# A nanobody on the helices of FliS

Let's begin with a phenylalanine. It sits on a helix of FliS, the flagellar secretion chaperone that is our target, and several side chains of our starting nanobody gather around it.

Here is the target: MFTEESGFDAYQQVDVEAQAAAASPYQLVLMLIEGFLDTLTRAEGHMEAKRFKEKGEAIARCLDIIGGLNSALDMERGGEMAEQMNRLYDFCSLRLFEASTGNDATKLAEVREVMTNIQEGWKNFGVAHGNN

And here is the nanobody: QVQLQESGGGSVQAGGSLTLSCAASGYTYSIKLMGWFRQAPGKENEGVAAISLSLGLTTYADSVKGRFTISRDNAKDTVYLRMNSLKPEDTAIYYCASSTRPGAPWEEFDYWGQGTQVTVSS

Predicted starting complex, target first:
């Protein structure tokens, strides 16, 4: 019998945490982006259903993930790429809050597009460099 | 229940500055969002700026970006709208509004003040 909390939620939390503990820095970034995109999908559903408290909580989790990705950038060694990533993460953070206040799914779609492009770039980098 | 009281409105010449304040009272611990709205004569009410009290994030209408700043006083249940480089088209009644739902969109803010007039003359 499943608990009042969804068994799927508990399983996902444990699974992500275990993967993070064993993952390389490269794989950790990919797992965070995947978690972001999953959470963004939940926010989209809450927005459509007018569950504004749940939408706000999902948006806050998205912002936490982006904040972590942004703070991990090595601005001193990363050069123009780190600066570009910083600007993309700042853009996504602003668009997420704007999307929430405007109840505007098109702004969530813009954020999804940016993060998907970043994810693809990281996947391609990992293939070229041996998944490090 | 939440009550909101605006102050700081008035008349100013173009290029001038004003700061509006909005004091919240009542069940203020439940407030998650606060924002400023304006209604010019013959126009629809529009969102101007909003702040998430839990996240500290702010957003602005395109027409006021770079000129207006929303901020809060953490020691008081008060938010401010600092309006710089005012233009005649900023003339409107400005309303403070709040929501207890952190994800509330502009149209679903729960509590509203009575409004304060801002007039910008050329």

Everything you'll hear about structure and binding is a computed judgment of a modelled interface, with nothing measured. Numbering runs sequentially along each chain, without an antibody scheme.

That phenylalanine is target F97, met by binder L33 from CDR1 and S52, L57 and T59 from CDR2. CDR3 reaches target F52, K55, G56, T101 and N103. Each round makes swaps in the best binder so far, which we'll call the reference.

## 1. L55→F/T59→F

We start in CDR2 with L55→F/T59→F, and the variant ranks worse. Binder L55 only grazes target L63, while T59 rests against target F97, E98 and T101. With the new rings there is no reliable pose, so we can't say which causes trouble.

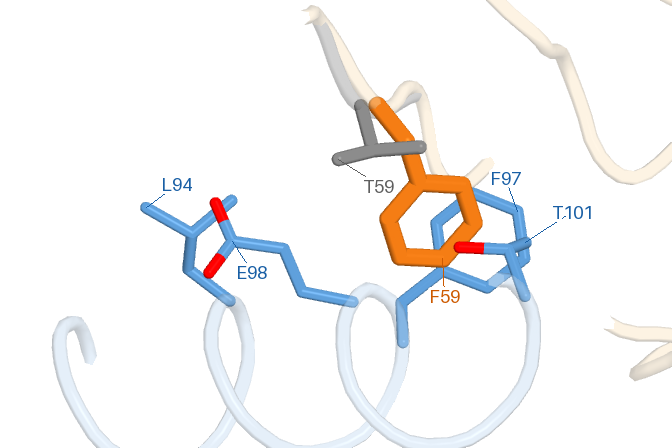
T59→F laid onto the earlier pose, with the old side chain gray, the new one orange, and target L94, F97, E98 and T101 blue. In every panel, a dashed line is a polar contact in that particular model; the description keeps to bonds found in a majority of the models.

## 2. W106→H

W106→H, in CDR3, gives a poorer predicted binder. The tryptophan lies against target T101, and their backbones share a hydrogen bond. Histidine could make that same bond, yet its variant can't be placed with confidence, which suggests the side chain matters too.

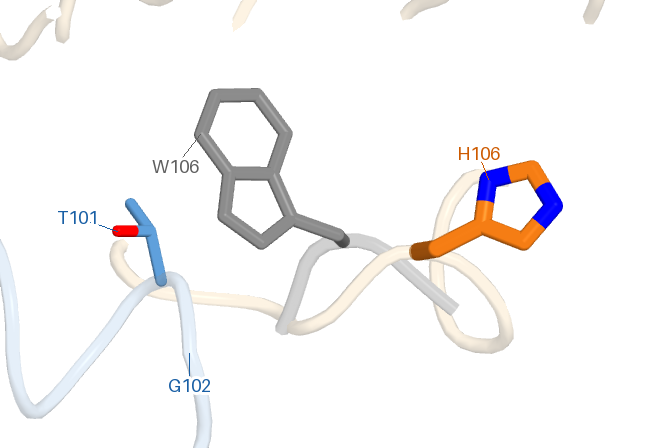
W106→H laid onto the earlier pose, beside target T101 and G102.

## 3. S52→D/L57→R

With S52→D/L57→R, the design ranks worse. Both original residues touch target F97, and the leucine also reaches target L63. Charges may sit badly on this hydrophobic patch, but the pose is uncertain and we can't separate the swaps.

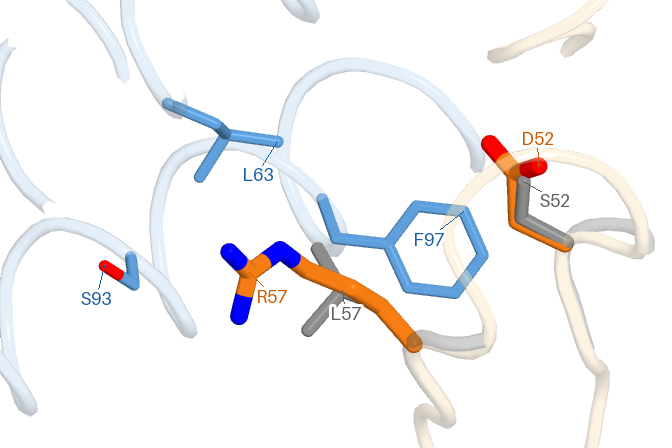
S52→D/L57→R overlaid on the earlier pose, with target L63, S93 and F97.

## 4. S52→Y/L55→W

Next comes S52→Y/L55→W, a poorer predicted binder. Large rings replace the serine against target F97 and the leucine at the edge of target L63. No convincing pose emerges, so crowding is only a guess.

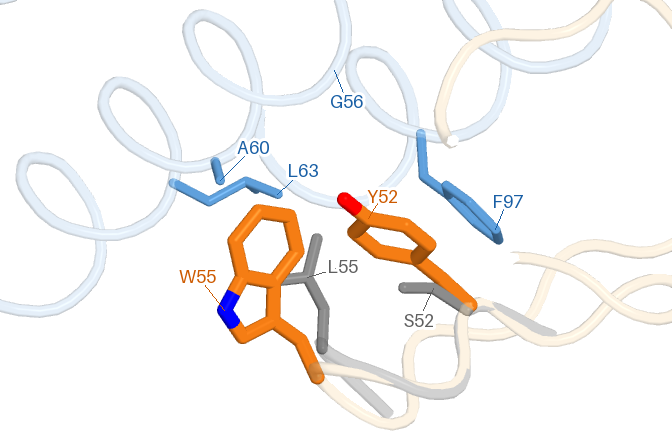
S52→Y/L55→W overlaid on the earlier pose, near target G56, A60, L63 and F97.

## 5. S52→D

Now take S52→D alone: it ranks better and becomes the reference. Aspartate touches target F97 just as serine does. The gains appear elsewhere, with binder L55 settling against target L63 and binder P102 against target A60, so perhaps the loops seat more closely. In hindsight, round 3's loss points to the arginine, alone or in combination.

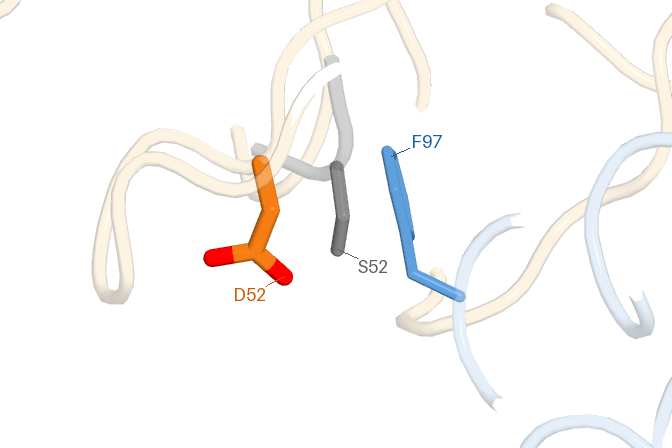
S52→D beside target F97.

## 6. G103→F

G103→F, in CDR3, makes a far better predicted binder, and we carry it forward. In the reference, the glycine backbone hydrogen-bonds to target K55 and S100. Phenylalanine keeps those bonds and adds packing against target I59, A60, L63 and F97, although binder P102 lets go of A60. The likely lesson is that glycine leaves a hydrophobic surface uncovered, and a side chain can fill the gap.

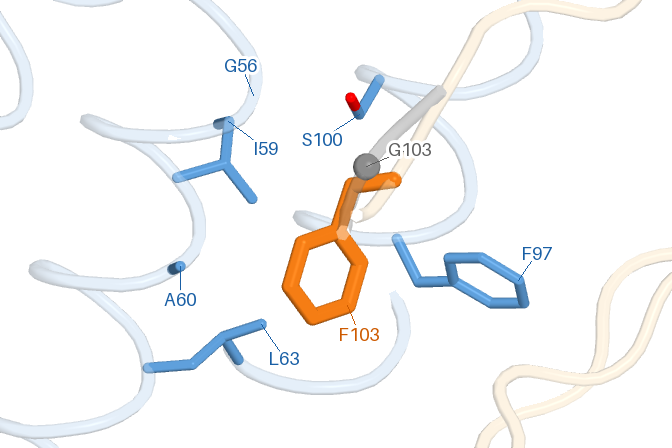
G103→F among target G56, I59, A60, L63, F97 and S100.

## 7. W106→F/E107→D

The pair W106→F/E107→D ranks far worse. In the reference, W106 holds target T101 and E107 just brushes target N103. Each swap keeps the chemical class while shrinking the side chain, and the model no longer settles on a pose. Either swap could be responsible.

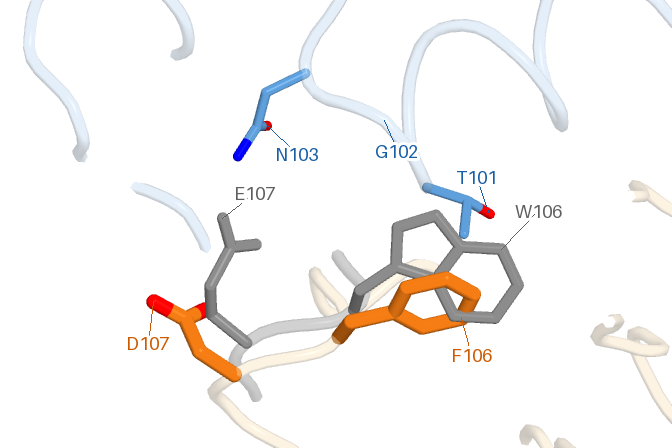
W106→F/E107→D laid onto the earlier pose, with target T101, G102 and N103.

## 8. L55→E/L57→M

Back in CDR2, L55→E/L57→M is a much poorer predicted binder. Both leucines lean on target L63, with L57 also meeting target S93, L94 and F97. The variant has no dependable pose; plausibly, the added charge or the altered shape disturbs this largely hydrophobic packing.

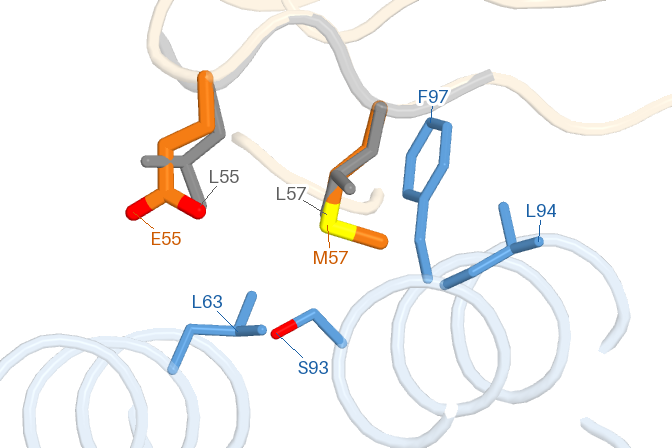
L55→E/L57→M superimposed on the earlier pose, by target L63, S93, L94 and F97.

## 9. W106→S

W106→S ranks far worse. Serine offers little to replace the tryptophan's broad surface against target T101, and the binder's placement becomes uncertain. We might infer that a large ring helps hold the backbone where it can hydrogen-bond.

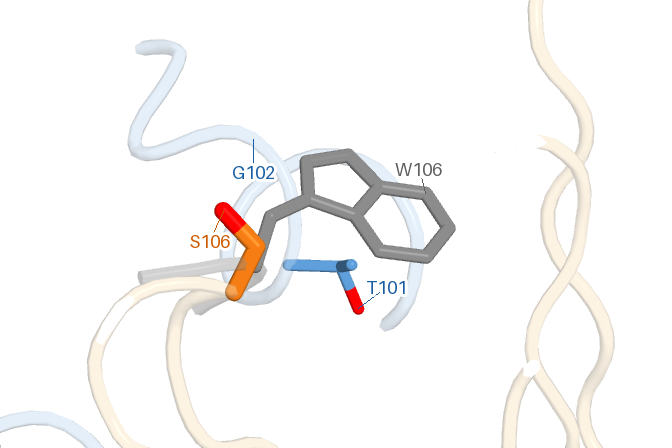
W106→S superimposed on the earlier pose, next to target T101 and G102.

## 10. D52→V/L55→Q

D52→V/L55→Q leaves us with a far poorer predicted binder. The residue against target F97 turns hydrophobic, while the one against target L63 turns polar. Without a trustworthy pose or separate tests, we can't divide the blame.

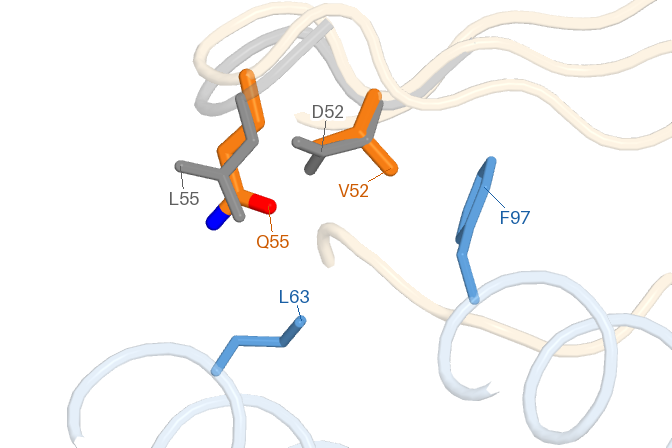
D52→V/L55→Q laid onto the earlier pose, with target L63 and F97.

## 11. Y29→D/D110→E

Y29→D/D110→E, in CDR1 and CDR3 respectively, ranks better, and both swaps join the reference. Neither position keeps steady contact with the target, before or after. The contacts simply don't explain this gain.

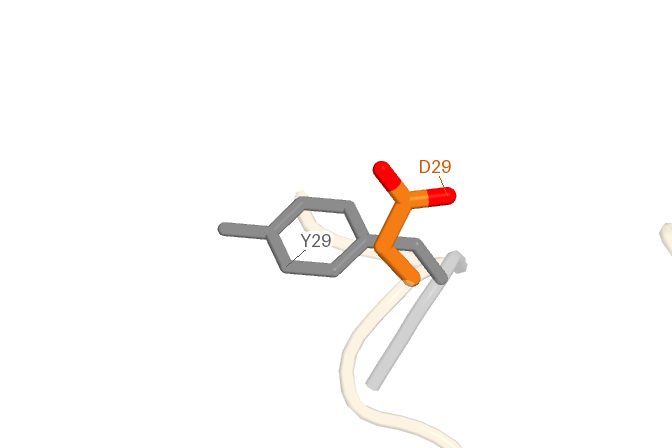
Y29→D, with no target residue close enough to draw.

## 12. W106→Y

With W106→Y the ranking is about the same, so the reference keeps tryptophan. Tyrosine preserves the packing and the backbone hydrogen bond with target T101. A large aromatic bearing a polar group may be what suits this spot, though phenylalanine hasn't been tried alone.

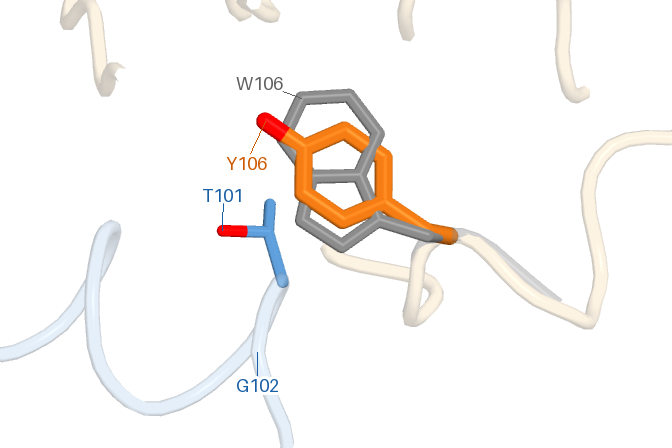
W106→Y beside target T101 and G102.

## 13. T59→N

T59→N comes out roughly level, and we leave it behind. Asparagine still touches target F97 and E98, and trades packing against target T101 for a hydrogen bond. Meanwhile, the binder's framework K65 loses its salt bridge to E98. Those changes may offset each other.

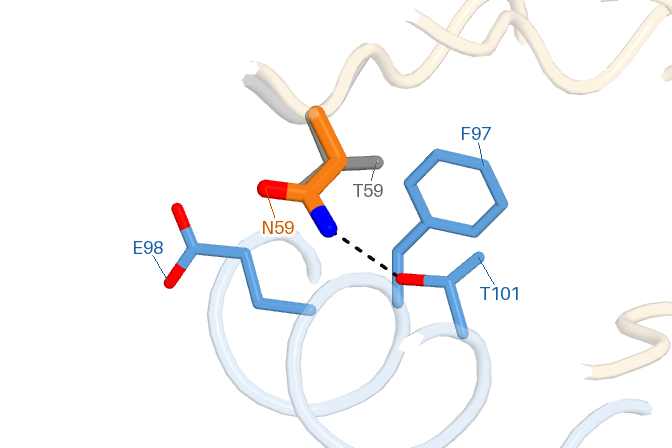
T59→N with target F97, E98 and T101.

## 14. L55→Y

L55→Y is a comparable predicted binder, and the reference stands. Tyrosine keeps the contact with target L63 and adds hydrogen bonds to target D64 and the backbone of A60, while binder T59 slips off target E98. So a ring can fit here, but extra hydrogen bonds needn't help, perhaps because they only replace bonds to water.

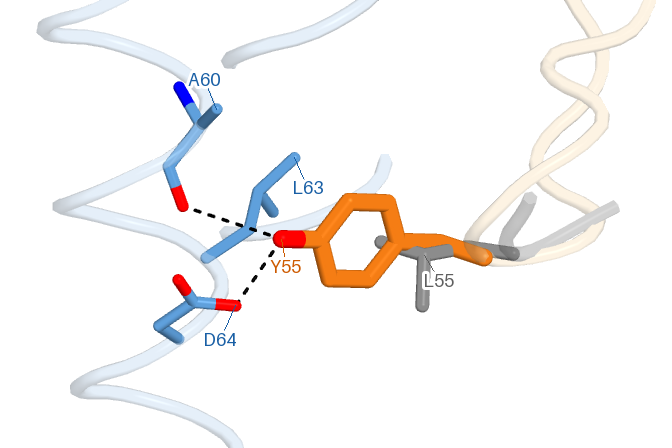
L55→Y near target A60, L63 and D64.

## 15. S99→V/F103→N

S99→V/F103→N, both in CDR3, ranks better and becomes the reference. Binder position 99 has no lasting target contact either way. At binder 103, asparagine gives up the ring's contacts with target A60, L63 and F97, but keeps I59 and the backbone bonds to K55 and S100. It also nestles against target G56 and hydrogen-bonds to its backbone.

A glycine leaves a helix backbone accessible, which may suit a small amide. Still, the valine could be helping from within the binder, so the credit belongs to the pair.

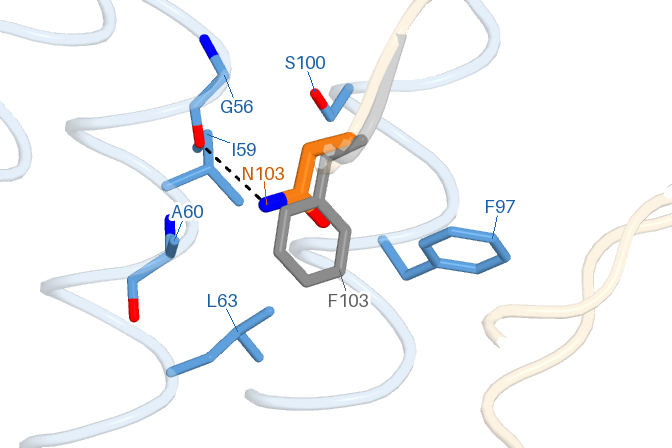
F103→N among target G56, I59, A60, L63, F97 and S100.

## 16. L57→M

On its own, L57→M ranks far worse, so leucine stays. Methionine touches the same target residues, L63, S93 and F97, while elsewhere binder E107 loses a hydrogen bond to target N103. Branched leucine may fit more snugly than flexible methionine, but the contacts hardly explain so large a drop.

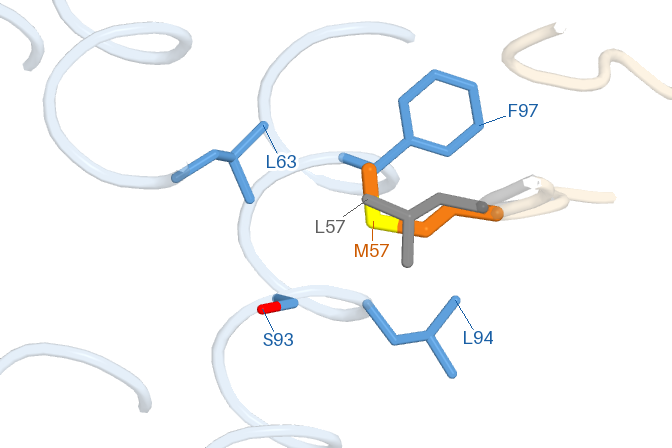
L57→M against target L63, S93, L94 and F97.

## What FliS wants from a binder

Our best design comes from round 15. It carries Y29→D/S52→D/S99→V/G103→N/D110→E and is a far better predicted binder than the start, with a confidently modelled interface.

Here is its sequence: QVQLQESGGGSVQAGGSLTLSCAASGYTDSIKLMGWFRQAPGKENEGVAAIDLSLGLTTYADSVKGRFTISRDNAKDTVYLRMNSLKPEDTAIYYCASVTRPNAPWEEFEYWGQGTQVTVSS

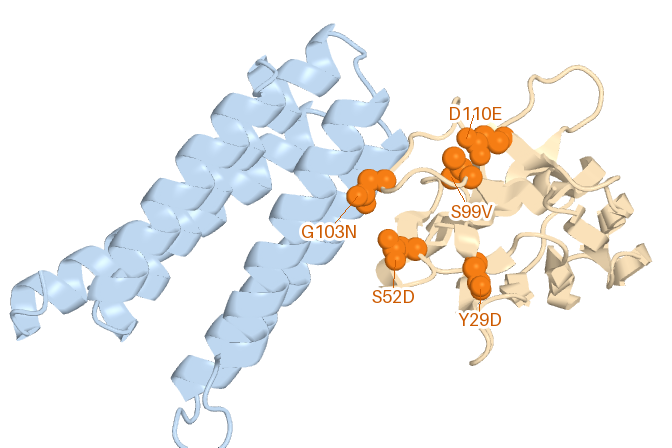
The whole final complex, with the target pale blue, the binder pale orange, and side chains that differ from the start as orange spheres.

So what do the predictions favor? First, cover target F97 and L63 using binder L33, D52, L55, L57 and T59. Aspartate is preferred to serine at 52, and leucine is worth keeping at 57. Position 55 tolerates tyrosine, and 59 tolerates asparagine.

Second, give binder 103 a side chain that reaches target I59 while its backbone bonds to target K55 and S100. Phenylalanine does this, and asparagine paired with binder V99 ranks better still.

Third, keep tryptophan or tyrosine at binder 106 against target T101. Around it, binder P105 and E108 meet target F52, and E107 bonds to target N103. Away from the contacts, the predictions also favor binder D29 and E110 together.

They disfavor histidine or serine at 106, methionine at 57, and every double swap tried within CDR2. As leucine to methionine shows us, even a conservative swap that keeps its own contacts can cost a great deal of predicted binding.